The target is a monothiol glutaredoxin of the Grx4 family from a Marinimicrobia bacterium.

Target sequence: MVFIKGTKEMPMCGFSATVVNILNMYNLDYEFTNVLEDPNIRLKLSEFSNWPTIPQLFHNGELIGGCDITVELHNSGELKKIFEQ

Starting antibody Fv, with VH and VL each numbered sequentially: VH: QVQLVQSGAEVKKPGSSVKVSCKASGYSFIFFSMHWVRQAPGQGLEWIGYIFRFFGNEEYNQKFKDKATITADESTNTAYMELSSLRSEDTAVYYCARDSEDRLYWGQGTLVTVSS VL: DIQMTQSPSTLSASVGDRVTITCSASSSDYDLHWYQQKPGKAPKLLIYTNSNLASGVPARFSGSGSGTEFTLTISSLQPDDFATYYCHQFVFDYLTFGQGTKVEVK

Predicted starting complex, target first:
Amino acid sequence: MVFIKGTKEMPMCGFSATVVNILNMYNLDYEFTNVLEDPNIRLKLSEFSNWPTIPQLFHNGELIGGCDITVELHNSGELKKIFEQ
Amino acid sequence: QVQLVQSGAEVKKPGSSVKVSCKASGYSFIFFSMHWVRQAPGQGLEWIGYIFRFFGNEEYNQKFKDKATITADESTNTAYMELSSLRSEDTAVYYCARDSEDRLYWGQGTLVTVSS
Amino acid sequence: DIQMTQSPSTLSASVGDRVTITCSASSSDYDLHWYQQKPGKAPKLLIYTNSNLASGVPARFSGSGSGTEFTLTISSLQPDDFATYYCHQFVFDYLTFGQGTKVEVK
């Protein structure tokens, strides 16, 4: 699951676009939530995750991180290992 | 840690050009946009444009479309901004800035002075 | 076309004063950030995403607001706080800035 601004087909910020494009490199069937549809989604998500910014990437119910962390994990090869679990 | 180190101050004559560099370290250069922002003496911040190598695009504030050209060299993690047909009103401090979700990371600024 | 208006443009204050700076945006779709800038220095982040205090920033700084109206407050002005303040938004991938508010010694 990834929480983004916009959709997988039309991300509405550069950070959401980057995360979506990285995820698409792994040929994953992942779900998304567009936080722009309801301001309460973002507020409750950030309270739950203790993470104030969008995007937020989750794997198996756990927060992986936002854009910067996703990029770091992708470049180190650790993101591939996480998705293989 | 993110660091942006810009080239040194320049003094130029009207009608000439200048190329300012911004060397990035501490992050994956292509995955984030690099912006250029200017500040004339005693004035506010003006956005010039950005380059985003992951998506292969550049965008410019319409005010600067015919003034500025932004490029990058991925092999050296360096962004460039070239200003053409310099005039005295182009005298300003020029900053590079990398965006992230929660902030901009700023270079130290490059003073470009255009005088006869 | 996204435009931001800061108020006031200049503010004279004394140490200990409560200082309030406002920023109005023409669109409610974007988060707002606050920067402090001192002469000869690059801007420094104070508040990100409307109300979150940046690391190392004193607790006397606070941000509030949502939608199109935002406020930066300094609860008790200190000598180090005489500076120019900018509101900022990312509009898609574009940067926009307010015109700035200079906080001066009264």
């Amino acid at each position: 699951m990834v929480f983004i601004k916009g959709t997988k087909e039309m991300p509405m910020c550069g950070f959401s676009a980057t995360v979506v494009n990285i995820l698409n490199m792994y040929n994953l069937d992942y779900e998304f939530t567009n936080v722009l549809e309801d301001p309460n989604i973002r507020l409750k998500l950030s309270e739950f995750s203790n993470w104030p910014t969008i995007p937020q990437l989750f794997h198996n119910g756990e927060l992986i991180g936002g854009c910067d962390i996703t990029v770091e994990l992708h470049n180190s090869g650790e993101l591939k290992k996480i998705f293989e679990q | 840690q993110v660091q942006l180190v810009q080239s040194g101050a320049e003094v130029k004559k009207p009608g000439s050009s200048v190329k300012v560099s911004c060397k990035a370290s501490g992050y994956s250069f292509i995955f984030f946009s690099m912006h250029w922002v200017r500040q004339a003496p005693g004035q506010g911040l003006e956005w010039i444009g950005y380059i985003f190598r992951f998506f292969g695009n550049e965008e410019y504030n319409q005010k600067f479309k015919d003034k500025a050209t932004i490029t990058a060299d991925e092999s050296t993690n360096t962004a460039y901004m070239e200003l053409s047909s310099l005039r005295s009103e182009d005298t300003a401090v020029y900053y590079c800035a990398r965006d992230s979700e929660d902030r901009l990371y700023w270079g130290q600024g490059t003073l470009v002075t255009v005088s006869s | 076309d996204i435009q931001m208006t800061q108020s006031p443009s200049t503010l004279s204050a004394s140490v200990g004063d409560r200082v309030t700076i406002t920023c109005s945006a023409s669109s409610s779709d974007y988060d707002l950030h606050w920067y402090q800038q001192k002469p000869g220095k690059a801007p420094k982040l104070l508040i990100y995403t409307n109300s979150n205090l940046a690391s190392g920033v004193p607790a006397r700084f606070s941000g509030s607001g949502s939608g199109t109206e935002f406020t930066l407050t300094i609860s008790s002005l200190q000598p180090d706080d005489f500076a120019t303040y900018y509101c900022h938004q990312f509009v898609f991938d574009y940067l926009t800035f307010g015109q700035g508010t200079k906080v001066e010694v009264k």

All structures here are computed rather than measured, as is every verdict on whether a mutation strengthens, weakens or preserves binding.

Each candidate is built on the best design so far, called the template, which is initially the starting Fv. The first combines VH F31Y and VH S100Y. VH Phe31, in CDR-H1, rests against the target's helical residues Thr18, Ile22 and Val71, while VH Ser100, in CDR-H3, only grazes target Phe15 and Asp68. In predicted binding, the template has a large advantage over this pair. The candidate has no reliable placement on the target, and the loss cannot be assigned to either mutation alone.

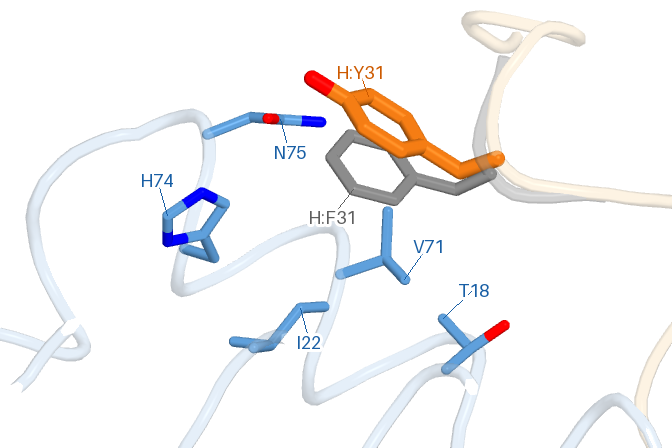
VH F31Y overlaid on the template's pose, with the old side chain gray, the new one orange, and target Thr18, Ile22, Val71, His74 and Asn75 blue. In every panel, a dashed line is a polar contact in that particular model; the discussion ignores those that don't recur across predictions.

Next is VH E101N, in CDR-H3. The glutamate contacts target Phe15, Thr53 and Cys67 and hydrogen-bonds to the Cys67 backbone, although it lies near the like-charged target Asp68. Upon this mutation, the complex is predicted to form far less readily. No dependable binding geometry emerges. Asparagine removes the charge but is also shorter, so it may fail to reach the backbone partner.

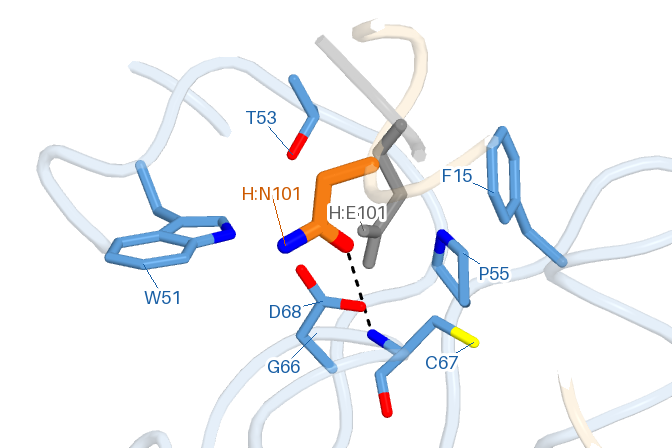
VH E101N among target residues including Phe15, Thr53, Cys67 and Asp68.

VH R98L replaces a CDR-H3 arginine that forms a salt bridge with target Asp68. Should it be adopted, the target is expected to be held much more weakly. The new contacts are uncertain, but leucine cannot pair with a carboxylate, so loss of the bridge is a likely cause.

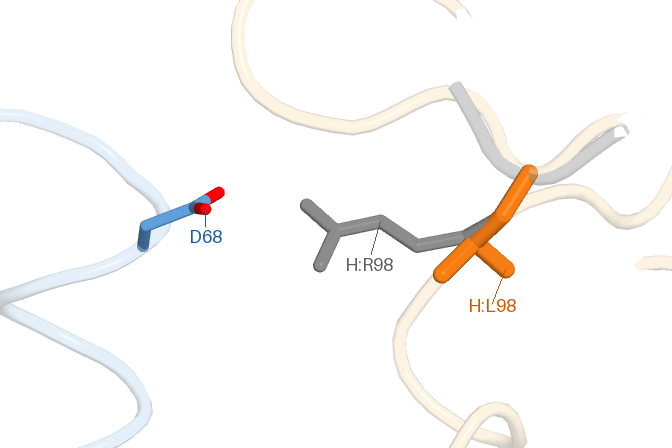
VH R98L overlaid on the template's pose beside target Asp68.

VH F31V changes only the phenylalanine that lies against target Thr18, Ile22 and Val71. Carrying it, the binder is predicted to attach less firmly, and its position on the target is unresolved. Valine is still hydrophobic, but probably too short to span the patch that the ring covers.

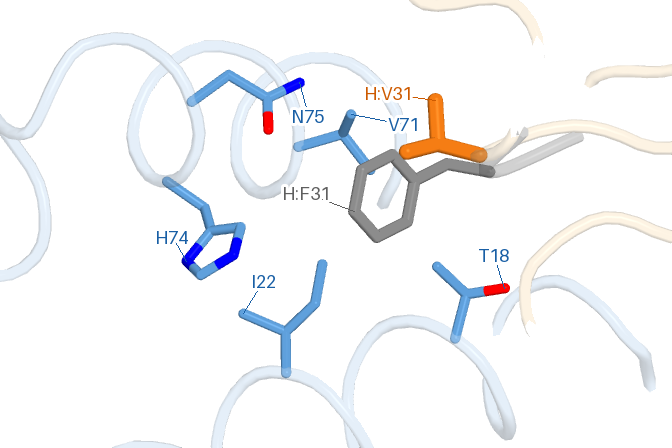
VH F31V overlaid on the template's pose near target Thr18, Ile22 and Val71.

In CDR-L2, VL T49K alters a threonine that just brushes target Arg42, Pro52 and Thr53. The computed result is a large regression from the template, with no trustworthy pose. A long, positive lysine may crowd this spot or be repelled by target Arg42. Light contact does not mean that a position will accept anything.

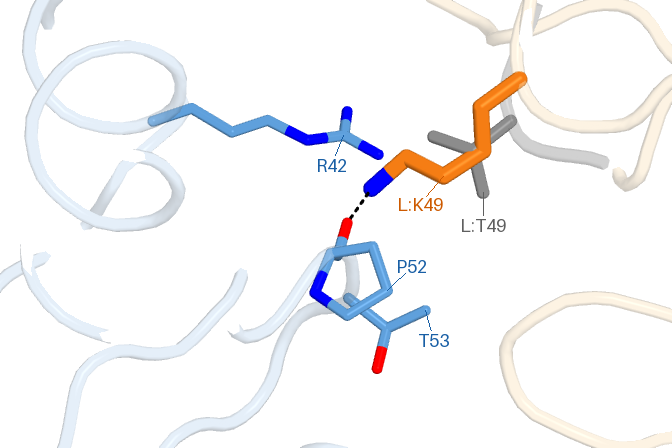
VL T49K with target Arg42, Pro52 and Thr53.

In the same loop, VL N52Q lengthens an asparagine that makes marginal contact with target Pro52. Essentially no effect on affinity is expected, and the template stays. Glutamine settles against the proline, while VH Phe31 loses contact with target Thr18. A fuller contact in one place need not improve the whole interface.

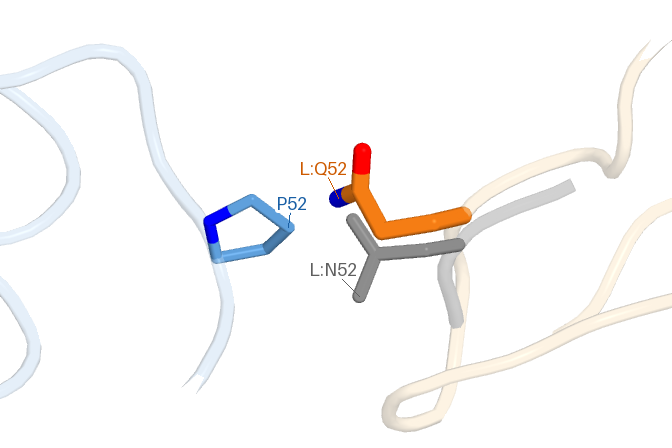
VL N52Q beside target Pro52.

VH S28R and VH R98N are tried together. The CDR-H1 serine hydrogen-bonds to target Asn75, and the arginine pairs with target Asp68. Set against the template, this candidate is at a large disadvantage in modelled binding and cannot be placed with confidence. Losing the salt bridge could be enough to explain this, so the effect of VH Arg28 remains unknown.

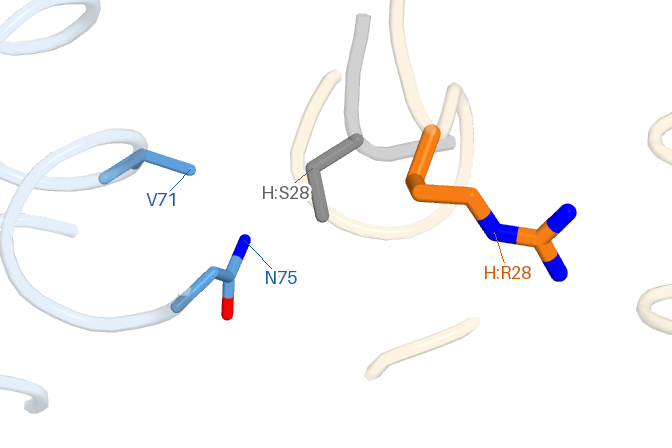
VH S28R overlaid on the template's pose near target Val71 and Asn75.

VL D93G removes the side chain of a CDR-L3 aspartate that hydrogen-bonds to the backbone of target Gly14. With this mutation, the complex is expected to assemble much less readily. The model offers no clear arrangement of the partners. Glycine plausibly forfeits the hydrogen bond and also loosens the loop.

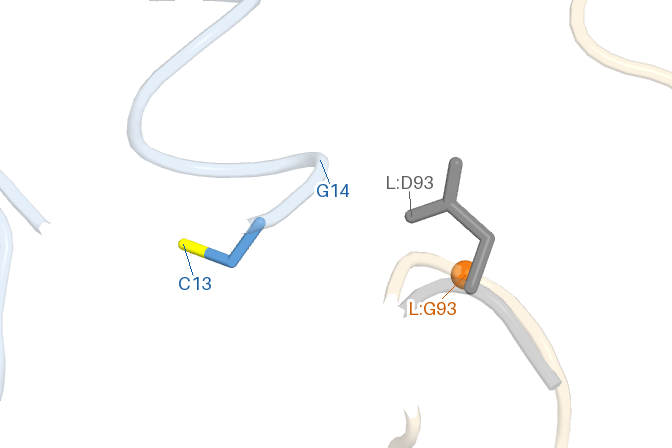
VL D93G with target Cys13 and Gly14.

Now consider VH D99M with VH S100V, neighbours in CDR-H3. The aspartate lies against target Phe15, and the serine skims target Phe15 and Asp68. If both mutations are adopted, the predicted hold on the target is far weaker, with no reliable pose. Two hydrophobic replacements for small polar residues may disturb the loop's shape, although their effects cannot be separated.

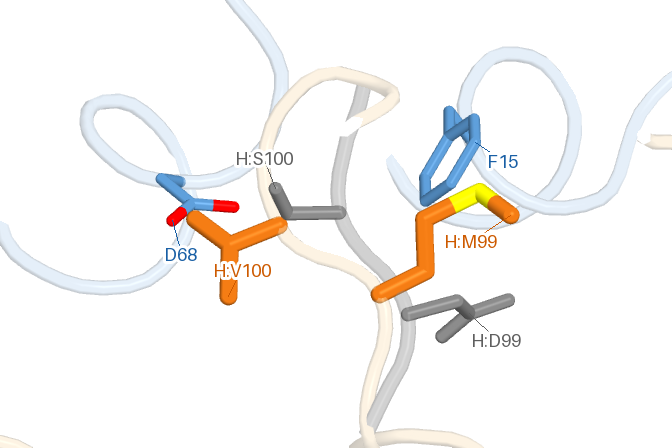
VH D99M and VH S100V overlaid on the template's pose near target Phe15 and Asp68.

Another pair, VH F31W and VH R98L, changes both the ring on target Thr18, Ile22 and Val71 and the arginine bridged to target Asp68. Carrying both, the binder is expected to attach far less firmly. Its contacts cannot be established. Because VH R98L is already very costly alone, this says little about tryptophan at VH position 31.

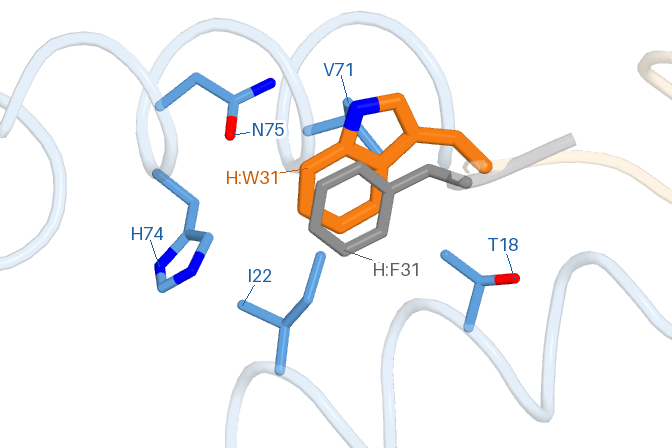
VH F31W with target Thr18, Ile22, Val71, His74 and Asn75.

VH F31D puts an aspartate in place of that same ring facing target Thr18, Ile22 and Val71. Predicted binding falls far behind the template's, and no convincing pose is found. The likely penalty is twofold: less packing, and a charge beside nonpolar side chains. This fits the milder loss with valine, which is small but remains hydrophobic.

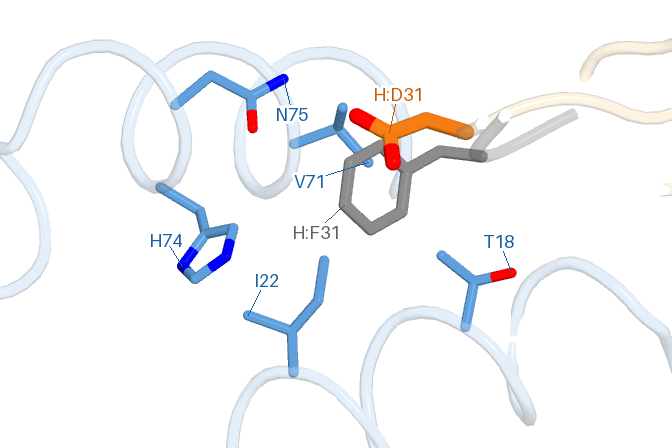
VH F31D overlaid on the template's pose near target Thr18, Ile22 and Val71.

The next candidate combines VH F54L and VL N52Y. VH Phe54, in CDR-H2, contacts target Thr18, Asn21 and Met25, while VL Asn52 scarcely reaches target Pro52. The predicted effect on affinity is beneficial, and both mutations enter the template. VH Leu54 keeps only the Thr18 contact, and VL Tyr52 rests on Pro52. Aromatic rings often pack well against proline, which might explain a gain that glutamine does not deliver, but neither mutation is tested alone.

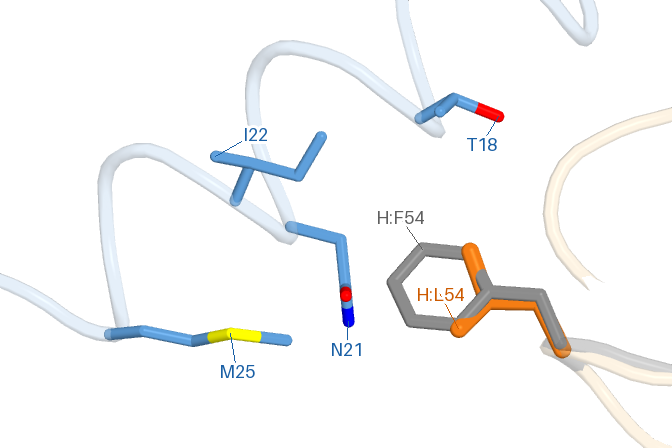
VH F54L with target Thr18, Asn21, Ile22 and Met25.

VL F90E changes a CDR-L3 phenylalanine that has no consistent contact with the target. Against the new template, the advantage in computed binding goes to the candidate, so the mutation is carried forward. The glutamate itself only grazes target Phe15. Elsewhere, VH Glu101 gains contact with target Gly66 and a hydrogen bond to the backbone of target Asp68, while VH Phe32 leaves target Cys67. The benefit may therefore be indirect, arising from how nearby loops settle.

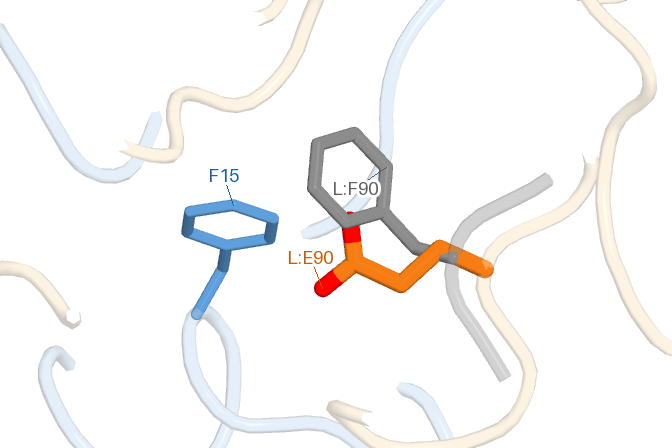
VL F90E beside target Phe15.

VH S28N replaces the serine hydrogen-bonded to target Asn75. After this mutation, the complex is predicted to form about as readily, and the template is retained. Asparagine keeps the hydrogen bond and lies against target Val71 and Asn75, while VH Phe31 picks up target His74 and Asn75. Either small polar residue seems adequate, and the extra contacts bring no evident gain.

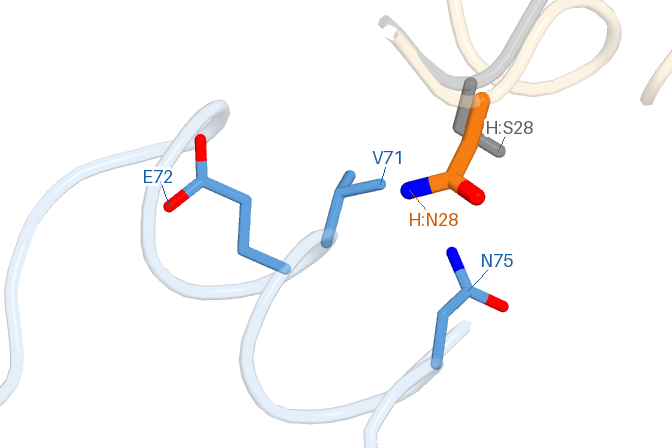
VH S28N with target Val71, Glu72 and Asn75.

VH D99Y places an aromatic ring where aspartate meets target Phe15. Were it adopted, the target would be held much more weakly, according to the prediction. Yet tyrosine still contacts Phe15, VH Ser100 gains a hydrogen bond to target Asp68, and VL Asp31 regains a salt bridge to target Lys5 seen in the starting design. These contacts do not explain the loss.

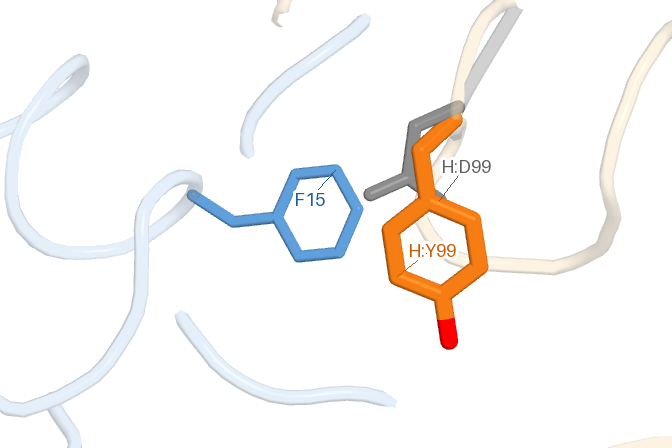
VH D99Y beside target Phe15.

VH R98S substitutes a small polar residue for the arginine paired with target Asp68. With serine here, the binder is predicted to attach less firmly. The serine makes no lasting target contact, and VL Tyr48 loses target Pro52, although VH Phe31 gains target His74 and VH Glu101 packs against Asp68. Every candidate lacking this arginine fares worse, which suggests that the salt bridge matters.

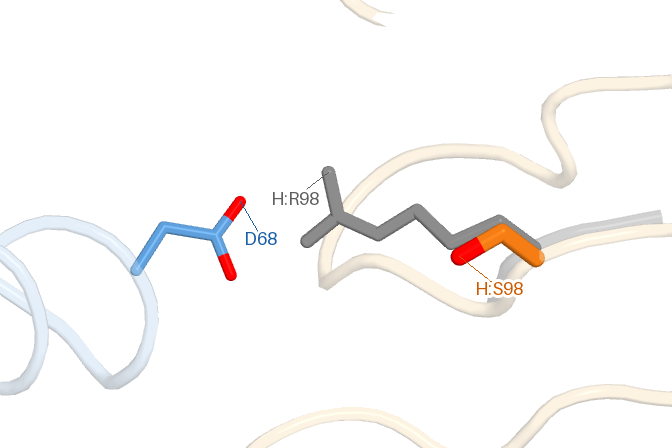
VH R98S beside target Asp68.

In CDR-H1, VH F32H replaces a phenylalanine that now touches target Asp68 and Val71. In modelled binding this is an improvement on the template, and the mutation is kept. Histidine retains only the Asp68 contact. VH Phe31 gains target His74 and Asn75, VL Glu90 sits more fully against target Phe15, and VH Glu101 loses target Gly66. A smaller, polar ring may be a better neighbour for the carboxylate, although no hydrogen bond or salt bridge between them is seen.

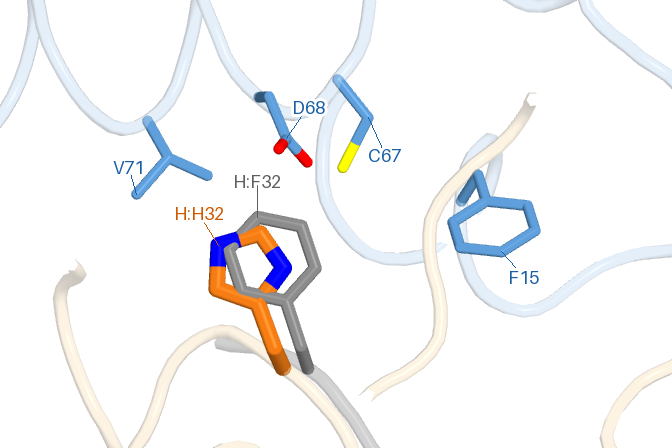
VH F32H with target Phe15, Cys67, Asp68 and Val71.

The best design overall carries VH F32H, VH F54L, VL N52Y and VL F90E. It is predicted to bind far better than the starting Fv, and its interface is modelled with moderate confidence.

Final sequence: VH: QVQLVQSGAEVKKPGSSVKVSCKASGYSFIFHSMHWVRQAPGQGLEWIGYIFRLFGNEEYNQKFKDKATITADESTNTAYMELSSLRSEDTAVYYCARDSEDRLYWGQGTLVTVSS VL: DIQMTQSPSTLSASVGDRVTITCSASSSDYDLHWYQQKPGKAPKLLIYTNSYLASGVPARFSGSGSGTEFTLTISSLQPDDFATYYCHQEVFDYLTFGQGTKVEVK

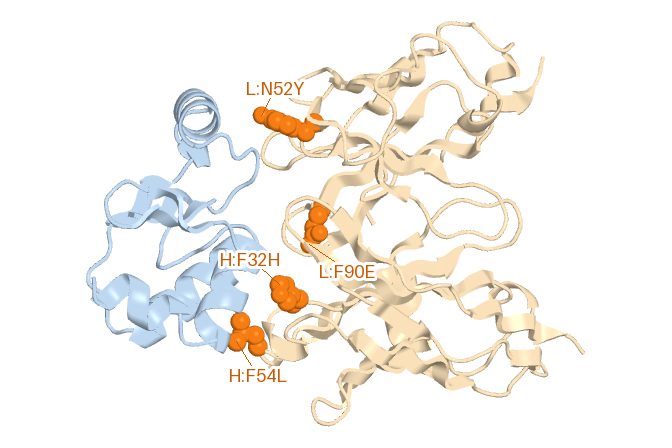
The whole final complex, with the target pale blue, the binder pale orange, and side chains that differ from the start as orange spheres.

What does this target want from a binder? Along its helices, the predictions favor a large hydrophobic side chain at VH position 31, where phenylalanine covers target Ile22, Val71, His74 and Asn75. A small hydrogen-bonding residue, serine or asparagine, suits VH position 28. Target Asp68 is best met by the positive charge of VH Arg98 and the polar ring of VH His32. Around target Gly14, Phe15 and Cys67, the predictions favor acidic residues: VH Asp99 and VL Glu90 against the aromatic ring, and VH Glu101 and VL Asp93 bonding to the target backbone. VH Leu54 on target Thr18 and VL Tyr52 on target Pro52 are supported only as a pair.

The predictions disfavor a small or acidic residue at VH position 31, removal of VH Arg98, tyrosine at VH position 99, asparagine at VH position 101, glycine at VL position 93 and lysine at VL position 49. Overall, they favor keeping the hydrophobic anchor, the salt bridge to target Asp68 and the backbone hydrogen bonds, while adjusting the size and polarity of the residues around them.